The starting design is a 66-residue helical minibinder that lays its second helix across the target, a GTP-dependent dephospho-CoA kinase from Candidatus Thermoplasmatota. All structures and binding outcomes here are computed predictions, and none comes from an experiment.

Starting design: MTKLEILDEIYIILKEMTKAVEKAEKKTKEAGELTPETKQLFINTEIKIIHSEIKVYMAQDEAEAQ

Target: MPSRSYEPPKRLALTPELVPLLRGEPPVFIRDECFPGSVTSGEGVVAVGDAVTKVLLDSGVVPSVAVVDGRTKRGPFEWGSQLEAFPRRIECRNRAGGIDRELWVAVRNALSSPPCLVLVEGEEDMAAIPAILEAEEGTLVLYGIPDRGVGVIPVSRRSKERAWRIVEGMVVEDGP

A model of the two together, with the target as the first chain:
């Protein structure tokens, strides 16, 4: 496992071999009917994705970190004043199919002084990997599973080791 | 929480599931339909199971570390 002060490369890109690892069943799954009722506190919660974040905010739960792109198929996701619940906001870019350094650093920064919103221009899904690797054990990383519910990855030594194996399998792009 | 305490919690939740099913069957027969209250009973039970799954996941990780 890399040290706590890991320096992410400019970009980590997925390979076809890694895709099945990312599509696997979550360690814990929450059906829509049980969410957000199964998550009543935002402390130690990282929400990845607009839908999961919206449901939490609608219920009055502010996650420690939310990573969103603010968009739907029809345009910007309608938040009203809900994003004002976050005292800090970080904007970054992330190209699809990988993890740009900007995203990794934004997630690291967000976790250092929560609650914090990370606004992503591009694809935010991959933020779960730096979230697992940067967060304290016991943190819950939540992400949406379309038409099914919510996946939960408890941050632990085991989930960090799995996340590192994924990173080690990724391709470094865009050089130094 | 120790591994034994987590296993005890799972056992208790399974007993609660059994009780919830029996209660739901009785209420459904009495009402002639599945009621919102019965649906909520199942949801509340499932929420307890989810919390236990998270605790078990973390407890297994700690045991494997040492």
């Amino acid at each position: 496992m890399p040290s706590r002060s890991y320096e992410p490369p400019k970009r980590l890109a997925l390979t076809p071999e890694l895709v099945p690892l990312l599509r696997g069943e979550p360690p814990v799954f929450i059906r829509d009917e049980c969410f957000p009722g199964s998550v009543t506190s935002g402390e130690g919660v990282v929400a990845v994705g607009d839908a999961v974040t919206k449901v939490l905010l609608d219920s009055g739960v502010v996650p420690s970190v939310a990573v969103v792109d603010g968009r739907t198929k029809r345009g910007p996701f309608e938040w009203g004043s809900q994003l004002e619940a976050f005292p800090r906001r970080i904007e970054c870019r992330n190209r699809a199919g990988g993890i740009d350094r900007e995203l990794w650093v934004a997630v690291r920064n967000a976790l250092s002084s929560p609650p914090c919103l990370v606004l992503v221009e591009g694809e935010e899904d991959m933020a779960a990997i730096p979230a697992i690797l940067e967060a304290e054990e016991g943190t819950l990383v939540l992400y949406g599973i379309p038409d099914r519910g919510v996946g939960v990855i408890p941050v632990s030594r085991r989930s960090k080791e799995r996340a590192w194996r994924i990173v080690e399998g990724m391709v470094v792009e865009d050089g130094p | 929480m120790t591994k034994l305490e987590i296993l005890d919690e799972i056992y208790i939740i399974l007993k609660e599931m059994t009780k919830a099913v029996e209660k739901a069957e009785k209420k459904t027969k009495e009402a002639g339909e599945l009621t919102p209250e019965t649906k909520q009973l199942f949801i509340n039970t499932e929420i307890k199971i989810i919390h236990s799954e998270i605790k078990v996941y973390m407890a297994q990780d700690e045991a494997e570390a040492q």

At one end of the interface, binder Glu46 forms a salt bridge with target Arg31. In the middle, binder Ile47, Ile50 and Ile54 cover a largely nonpolar patch that includes target Val28, Ile30, Cys34 and Leu140. Farther along, binder Tyr57 and Met58 rest against target Pro154, while binder Asp61 hydrogen-bonds to the backbone of target Arg157 and Arg158. Each mutant is built from and compared with the template, meaning the best design so far.

## Mutant 1

What happens when the binder receives M58F and D61S in helix 2?

Result: The mutant scores far below the template. Binder Met58 originally lies along target Pro154, Val155 and Ser156, and binder Asp61 bonds to the adjoining backbone. A rigid ring and a shorter, neutral side chain may fit this stretch poorly, but the mutant cannot be placed reliably enough to tell.

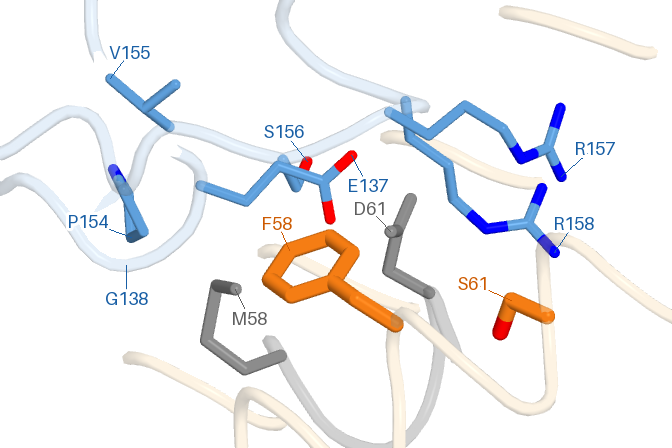
Binder replacements M58F and D61S near target Glu137, Gly138 and Pro154 to Arg158, with old side chains gray, new ones orange and target residues blue. Each close-up shows one of several predicted models, with close polar atoms joined by dashes; the text follows the consensus of the predictions, so the two can differ.

## Mutant 2

How does the binder fare when E22Q and E53Q turn an acid into an amide on each helix?

Result: It outperforms the template in silico by a wide margin and becomes the new template. Binder Gln22 grazes target Arg31, where the glutamate had no steady contact, and position 53 goes from packing against target Val28 to brushing Val28 and Phe29.

Elsewhere, binder Glu25 gains a salt bridge to target Arg31, though it also nears the like-charged target Glu33, and binder Tyr11 bonds to the backbone of target Pro27. Binder Ile50 leaves target Cys34, and binder His51 loses its bond to target Ser38. Closer engagement of helix 1 may explain the gain, but neither replacement can be credited alone.

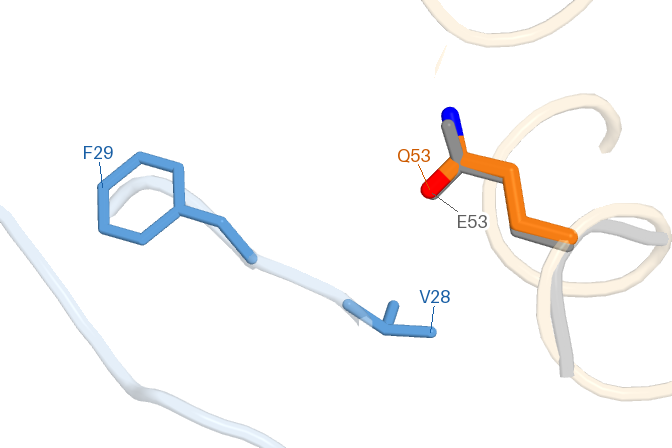
Binder replacement E53Q beside target Val28 and Phe29.

## Mutant 3

What follows from neutralizing one acid with E25Q and lengthening another with D61E?

Result: The pair is predicted to be severely damaging. Binder Gln25 loses the salt bridge to target Arg31. Binder Glu61 still pairs with target Arg158 but gives up the backbone hydrogen bonds, which suggests that length matters here even when charge is preserved.

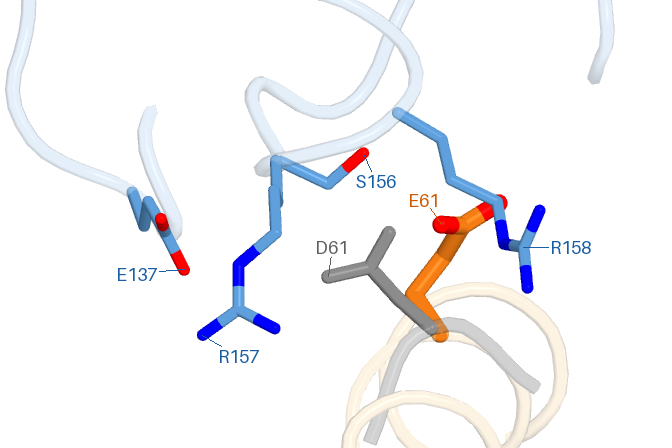
Binder replacement D61E among target Glu137, Ser156, Arg157 and Arg158.

## Mutant 4

How do K39W and I43N, early in helix 2, affect the design?

Result: This mutant scores below the template. Binder Lys39 forms a salt bridge with target Glu33, which the tryptophan only skims. Binder Ile43 sits against target Cys34, whereas the polar asparagine makes just glancing contact. Losing either the charge pair or the packing could account for the drop.

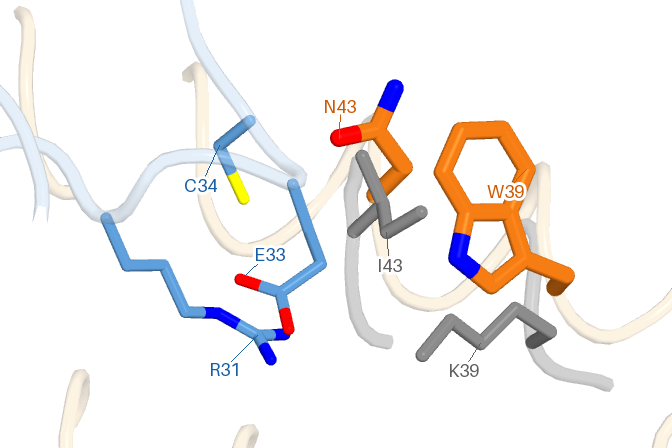
Binder replacements K39W and I43N near target Arg31, Glu33 and Cys34.

## Mutant 5

What is the effect of shortening two side chains with E46D and D61S?

Result: The mutant underperforms in silico. Binder Asp46 keeps the salt bridge to target Arg31 but no longer packs against it. Binder Ser61 retains hydrogen bonds to the target backbone while losing the salt bridge to target Arg158. Helix 2 picks up contacts, but helix 1 loses its bonds to target Pro27 and Arg31, which may add to the cost.

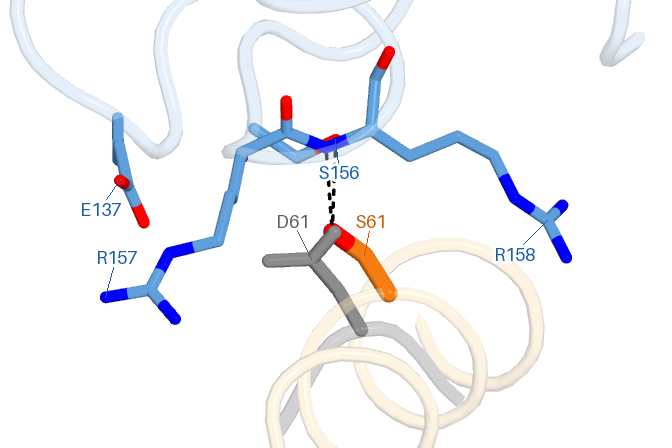
Binder replacement D61S with target Glu137 and Ser156 to Arg158.

## Mutant 6

Where do E46L and I50V, in the middle of helix 2, leave the binder?

Result: It scores far below the template. Binder Leu46 still touches target Cys34 but cannot form a salt bridge with target Arg31, and binder Glu25 loses its own bridge to that arginine. Binder Val50 keeps the contact with target Ile30 and also meets target Ser38. The lost charge pairs seem the likelier cause, although the replacements are not tested separately.

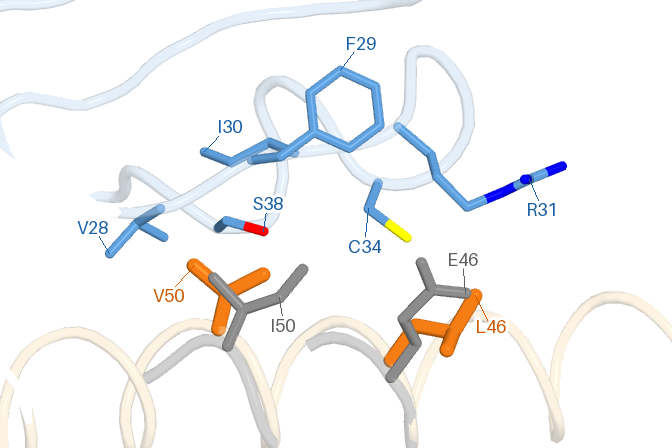
Binder replacements E46L and I50V facing target Val28 to Arg31, Cys34 and Ser38.

## Mutant 7

How does a mutant carrying E46Y and I54L compare?

Result: It underperforms heavily in silico. Tyrosine removes the charge that binder Glu46 offers target Arg31, and leucine changes the branching where binder Ile54 meets target Val28 and Leu140. No trustworthy bound arrangement emerges, so new contacts cannot explain the outcome.

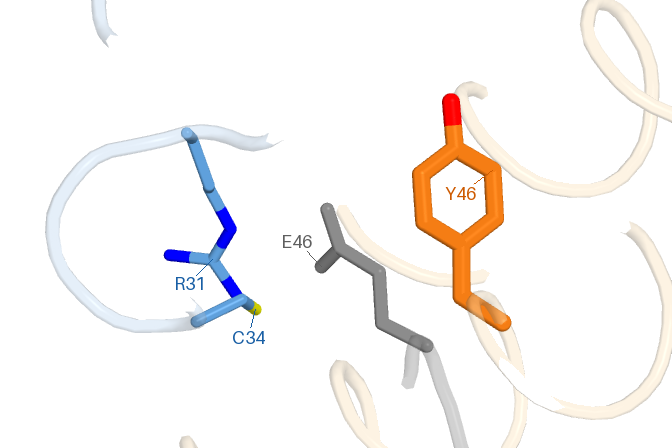
Binder replacement E46Y, overlaid on the template's pose, beside target Arg31 and Cys34.

## Mutant 8

What happens when E25D and Q60N each remove a methylene group?

Result: The change is predicted to be strongly damaging. Binder Asp25 has no steady contact, plausibly because it is too short to reach target Arg31. Binder position 60 only grazes target Arg158 with either amide. Salt bridges from binder Lys39 and Asp61 also disappear, so the disturbance extends to both ends of the interface.

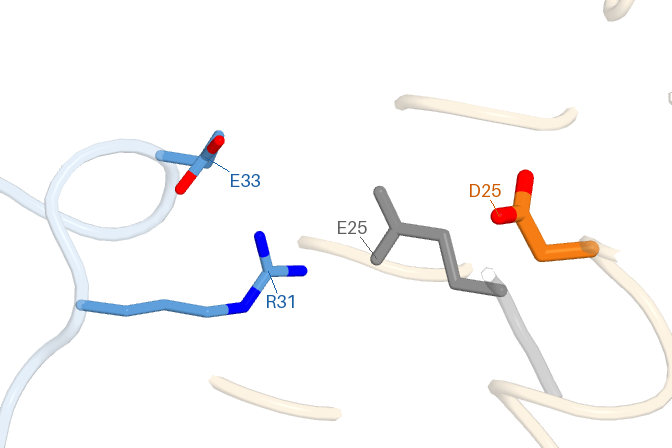
Binder replacement E25D with target Arg31 and Glu33.

## Mutant 9

How does the interface respond to the larger side chains of I50R and D61Y?

Result: The mutant scores far below the template. Arginine brings a charge to the spot where binder Ile50 meets nonpolar target Ile30, and tyrosine puts a ring in place of the compact, hydrogen-bonding binder Asp61. Either could be disruptive, but the modelled placement is too uncertain to show how.

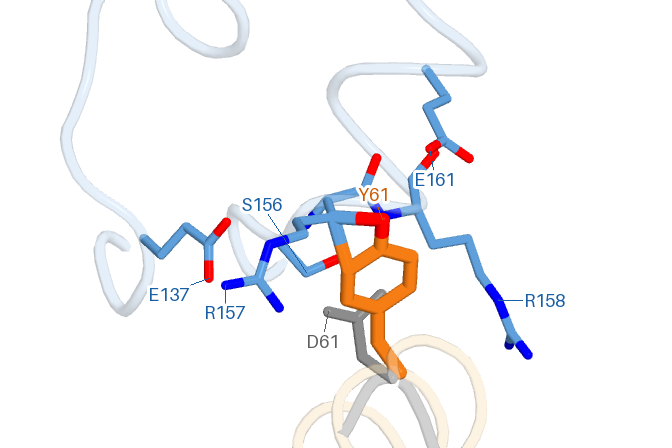
Binder replacement D61Y near target Glu137, Ser156 to Arg158 and Glu161.

## Mutant 10

What do E46Q and Y57S do together?

Result: They are predicted to be highly damaging. Binder Gln46 offers target Arg31 a hydrogen bond in place of a salt bridge. Binder Tyr57 spans target Pro27, Pro154 and Arg158, whereas serine reaches only Pro154. Aromatic rings often sit well against prolines, so the missing ring probably contributes alongside the missing charge.

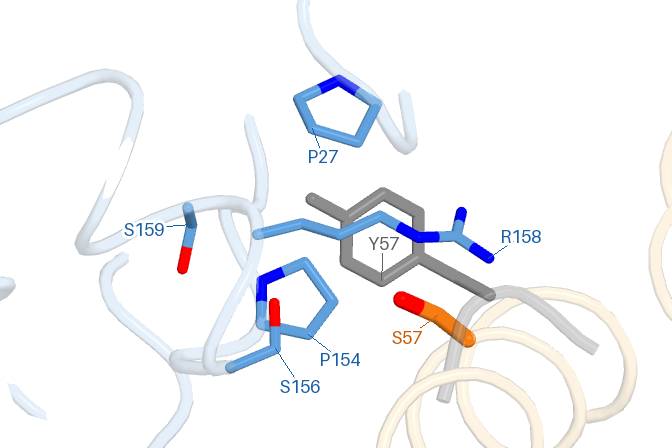
Binder replacement Y57S among target Pro27, Pro154, Ser156, Arg158 and Ser159.

## Mutant 11

What comes of adding charges to helix 2 with Q53D and Y57R?

Result: In silico, the mutant greatly underperforms the template. Binder Asp53 presses an acid against nonpolar target Val28, which the glutamine only brushes. Binder Arg57 still meets target Pro27 and Pro154 but brings its positive charge close to target Arg158. Both look like chemical mismatches, and binder Ile54 also loses contact with target Leu140.

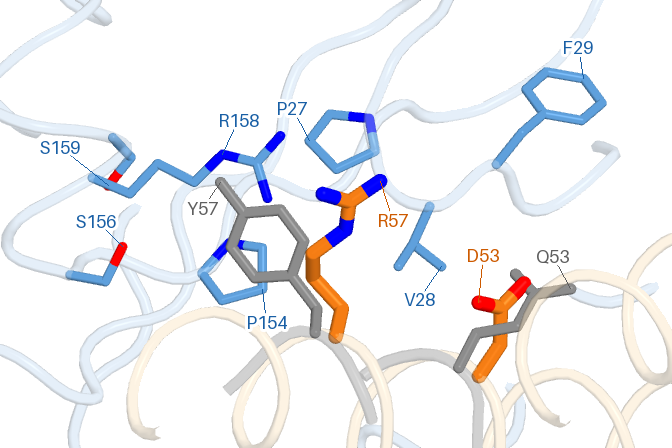
Binder replacements Q53D and Y57R near target Pro27 to Phe29, Pro154 and Arg158.

## Mutant 12

How does the design fare with I10L and Y11F in helix 1?

Result: It scores above the template and takes its place. Binder position 10 has no steady target contact before or after. Binder Phe11 lacks tyrosine's hydroxyl, so the hydrogen bond to the backbone of target Pro27 gives way to a light touch. These contacts do not explain the improvement.

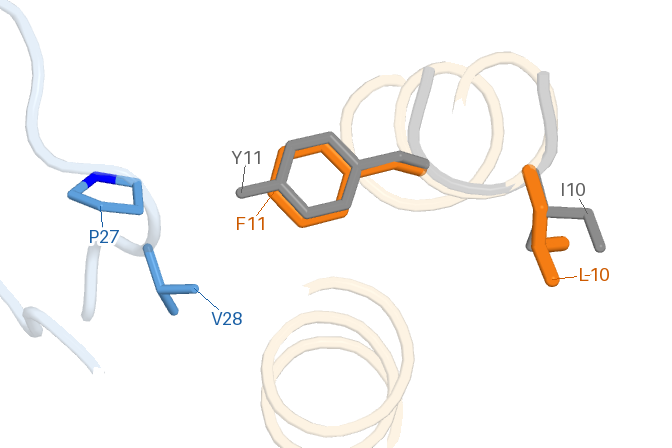
Binder replacements I10L and Y11F with target Pro27 and Val28.

## Mutant 13

What is the outcome of the neighbouring replacements Q60M and D61N?

Result: They are predicted to be tolerated, scoring about level with the template, which is retained. Binder Met60 skims target Arg158 just as the glutamine does. Binder Asn61 loses its bonds to that arginine but keeps one to the backbone of target Arg157. It also hydrogen-bonds to target Glu137, where the aspartate faces a like charge, so gains and losses may cancel.

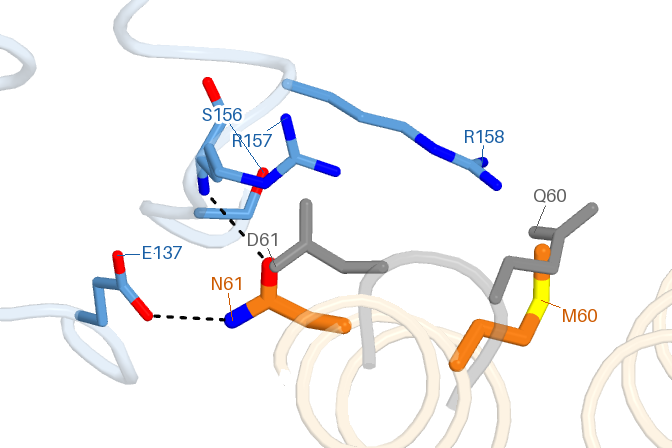
Binder replacements Q60M and D61N beside target Glu137 and Ser156 to Arg158.

## Mutant 14

What happens when Q22E restores the original glutamate and I43V trims a methyl group?

Result: The mutant scores far below the template. Binder Val43 preserves the contact with target Cys34. Binder Gln22 rests against target Arg31 in this template, but the glutamate makes no steady contact, despite its complementary charge. Binder Lys15 and Glu25 also lose their bonds to target Pro27 and Arg31, respectively. Together with mutant 2, this suggests that a neutral position 22 helps seat helix 1, though neither mutant isolates it.

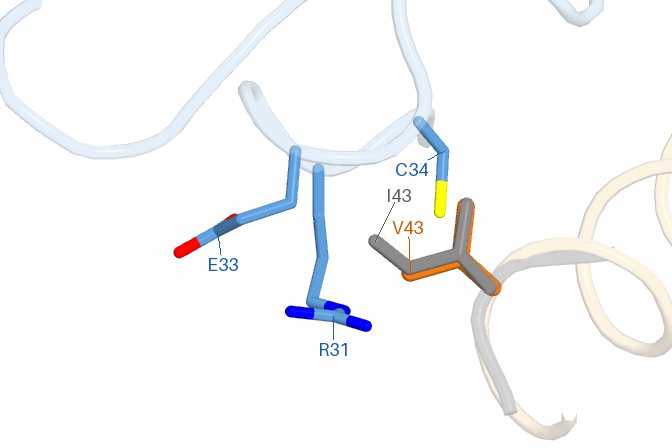
Binder replacement I43V near target Arg31, Glu33 and Cys34.

## Mutant 15

How do Q53V and M58H in helix 2 change the prediction?

Result: This pair underperforms sharply in silico. Binder position 53 stays in only light contact with the target. Binder Met58 fits against target Pro154 and Ser156, while histidine merely grazes that region, and binder Ile54 slips off target Leu140. The flexible, nonpolar methionine may follow this surface better than a ring can.

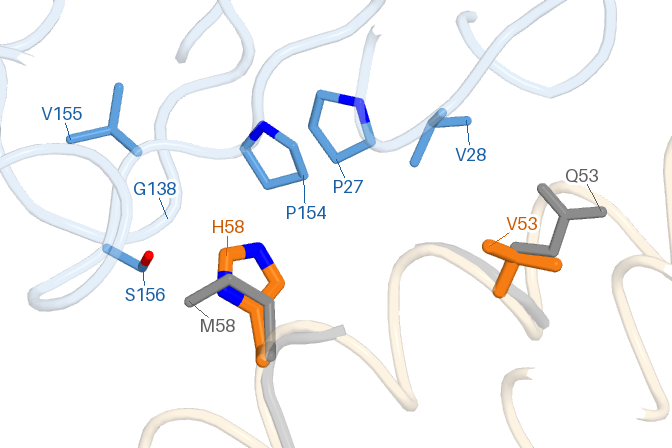
Binder replacements Q53V and M58H near target Pro27, Val28, Gly138 and Pro154 to Ser156.

## What the target favors

The best design overall is mutant 12, which carries I10L, Y11F, E22Q and E53Q. It scores far above the starting design, and its interface is predicted with confidence.

Final design: MTKLEILDELFIILKEMTKAVQKAEKKTKEAGELTPETKQLFINTEIKIIHSQIKVYMAQDEAEAQ

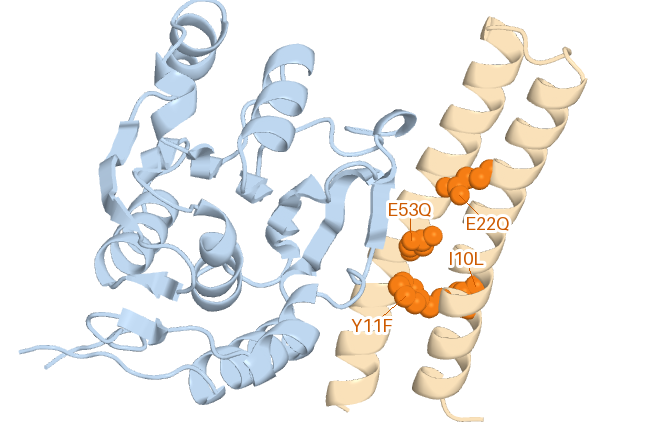
The whole final complex, with the target pale blue, the binder pale orange and side chains that differ from the start shown as orange spheres.

Because the replacements come in pairs, preferences at single positions are inferences. Around target Arg31, the predictions favor full-length glutamates at binder positions 25 and 46 with a neutral glutamine at 22, while binder Lys39 pairs with target Glu33. Through the middle, they favor isoleucines at binder positions 43, 50 and 54 against target Cys34, Ile30, Val28 and Leu140, with binder Gln53 at the edge. Binder Ile47 also packs here but is never varied.

Near target Pro154, the predictions favor an aromatic binder Tyr57 and a flexible Met58. Binder position 61 suits a compact hydrogen-bond acceptor, aspartate or asparagine, facing the target backbone around Arg157. They disfavor mutants that shorten or neutralize the acids paired with target Arg31, put charges on the nonpolar patch, bring a positive charge beside target Arg158, or place rings at binder positions 58 and 61.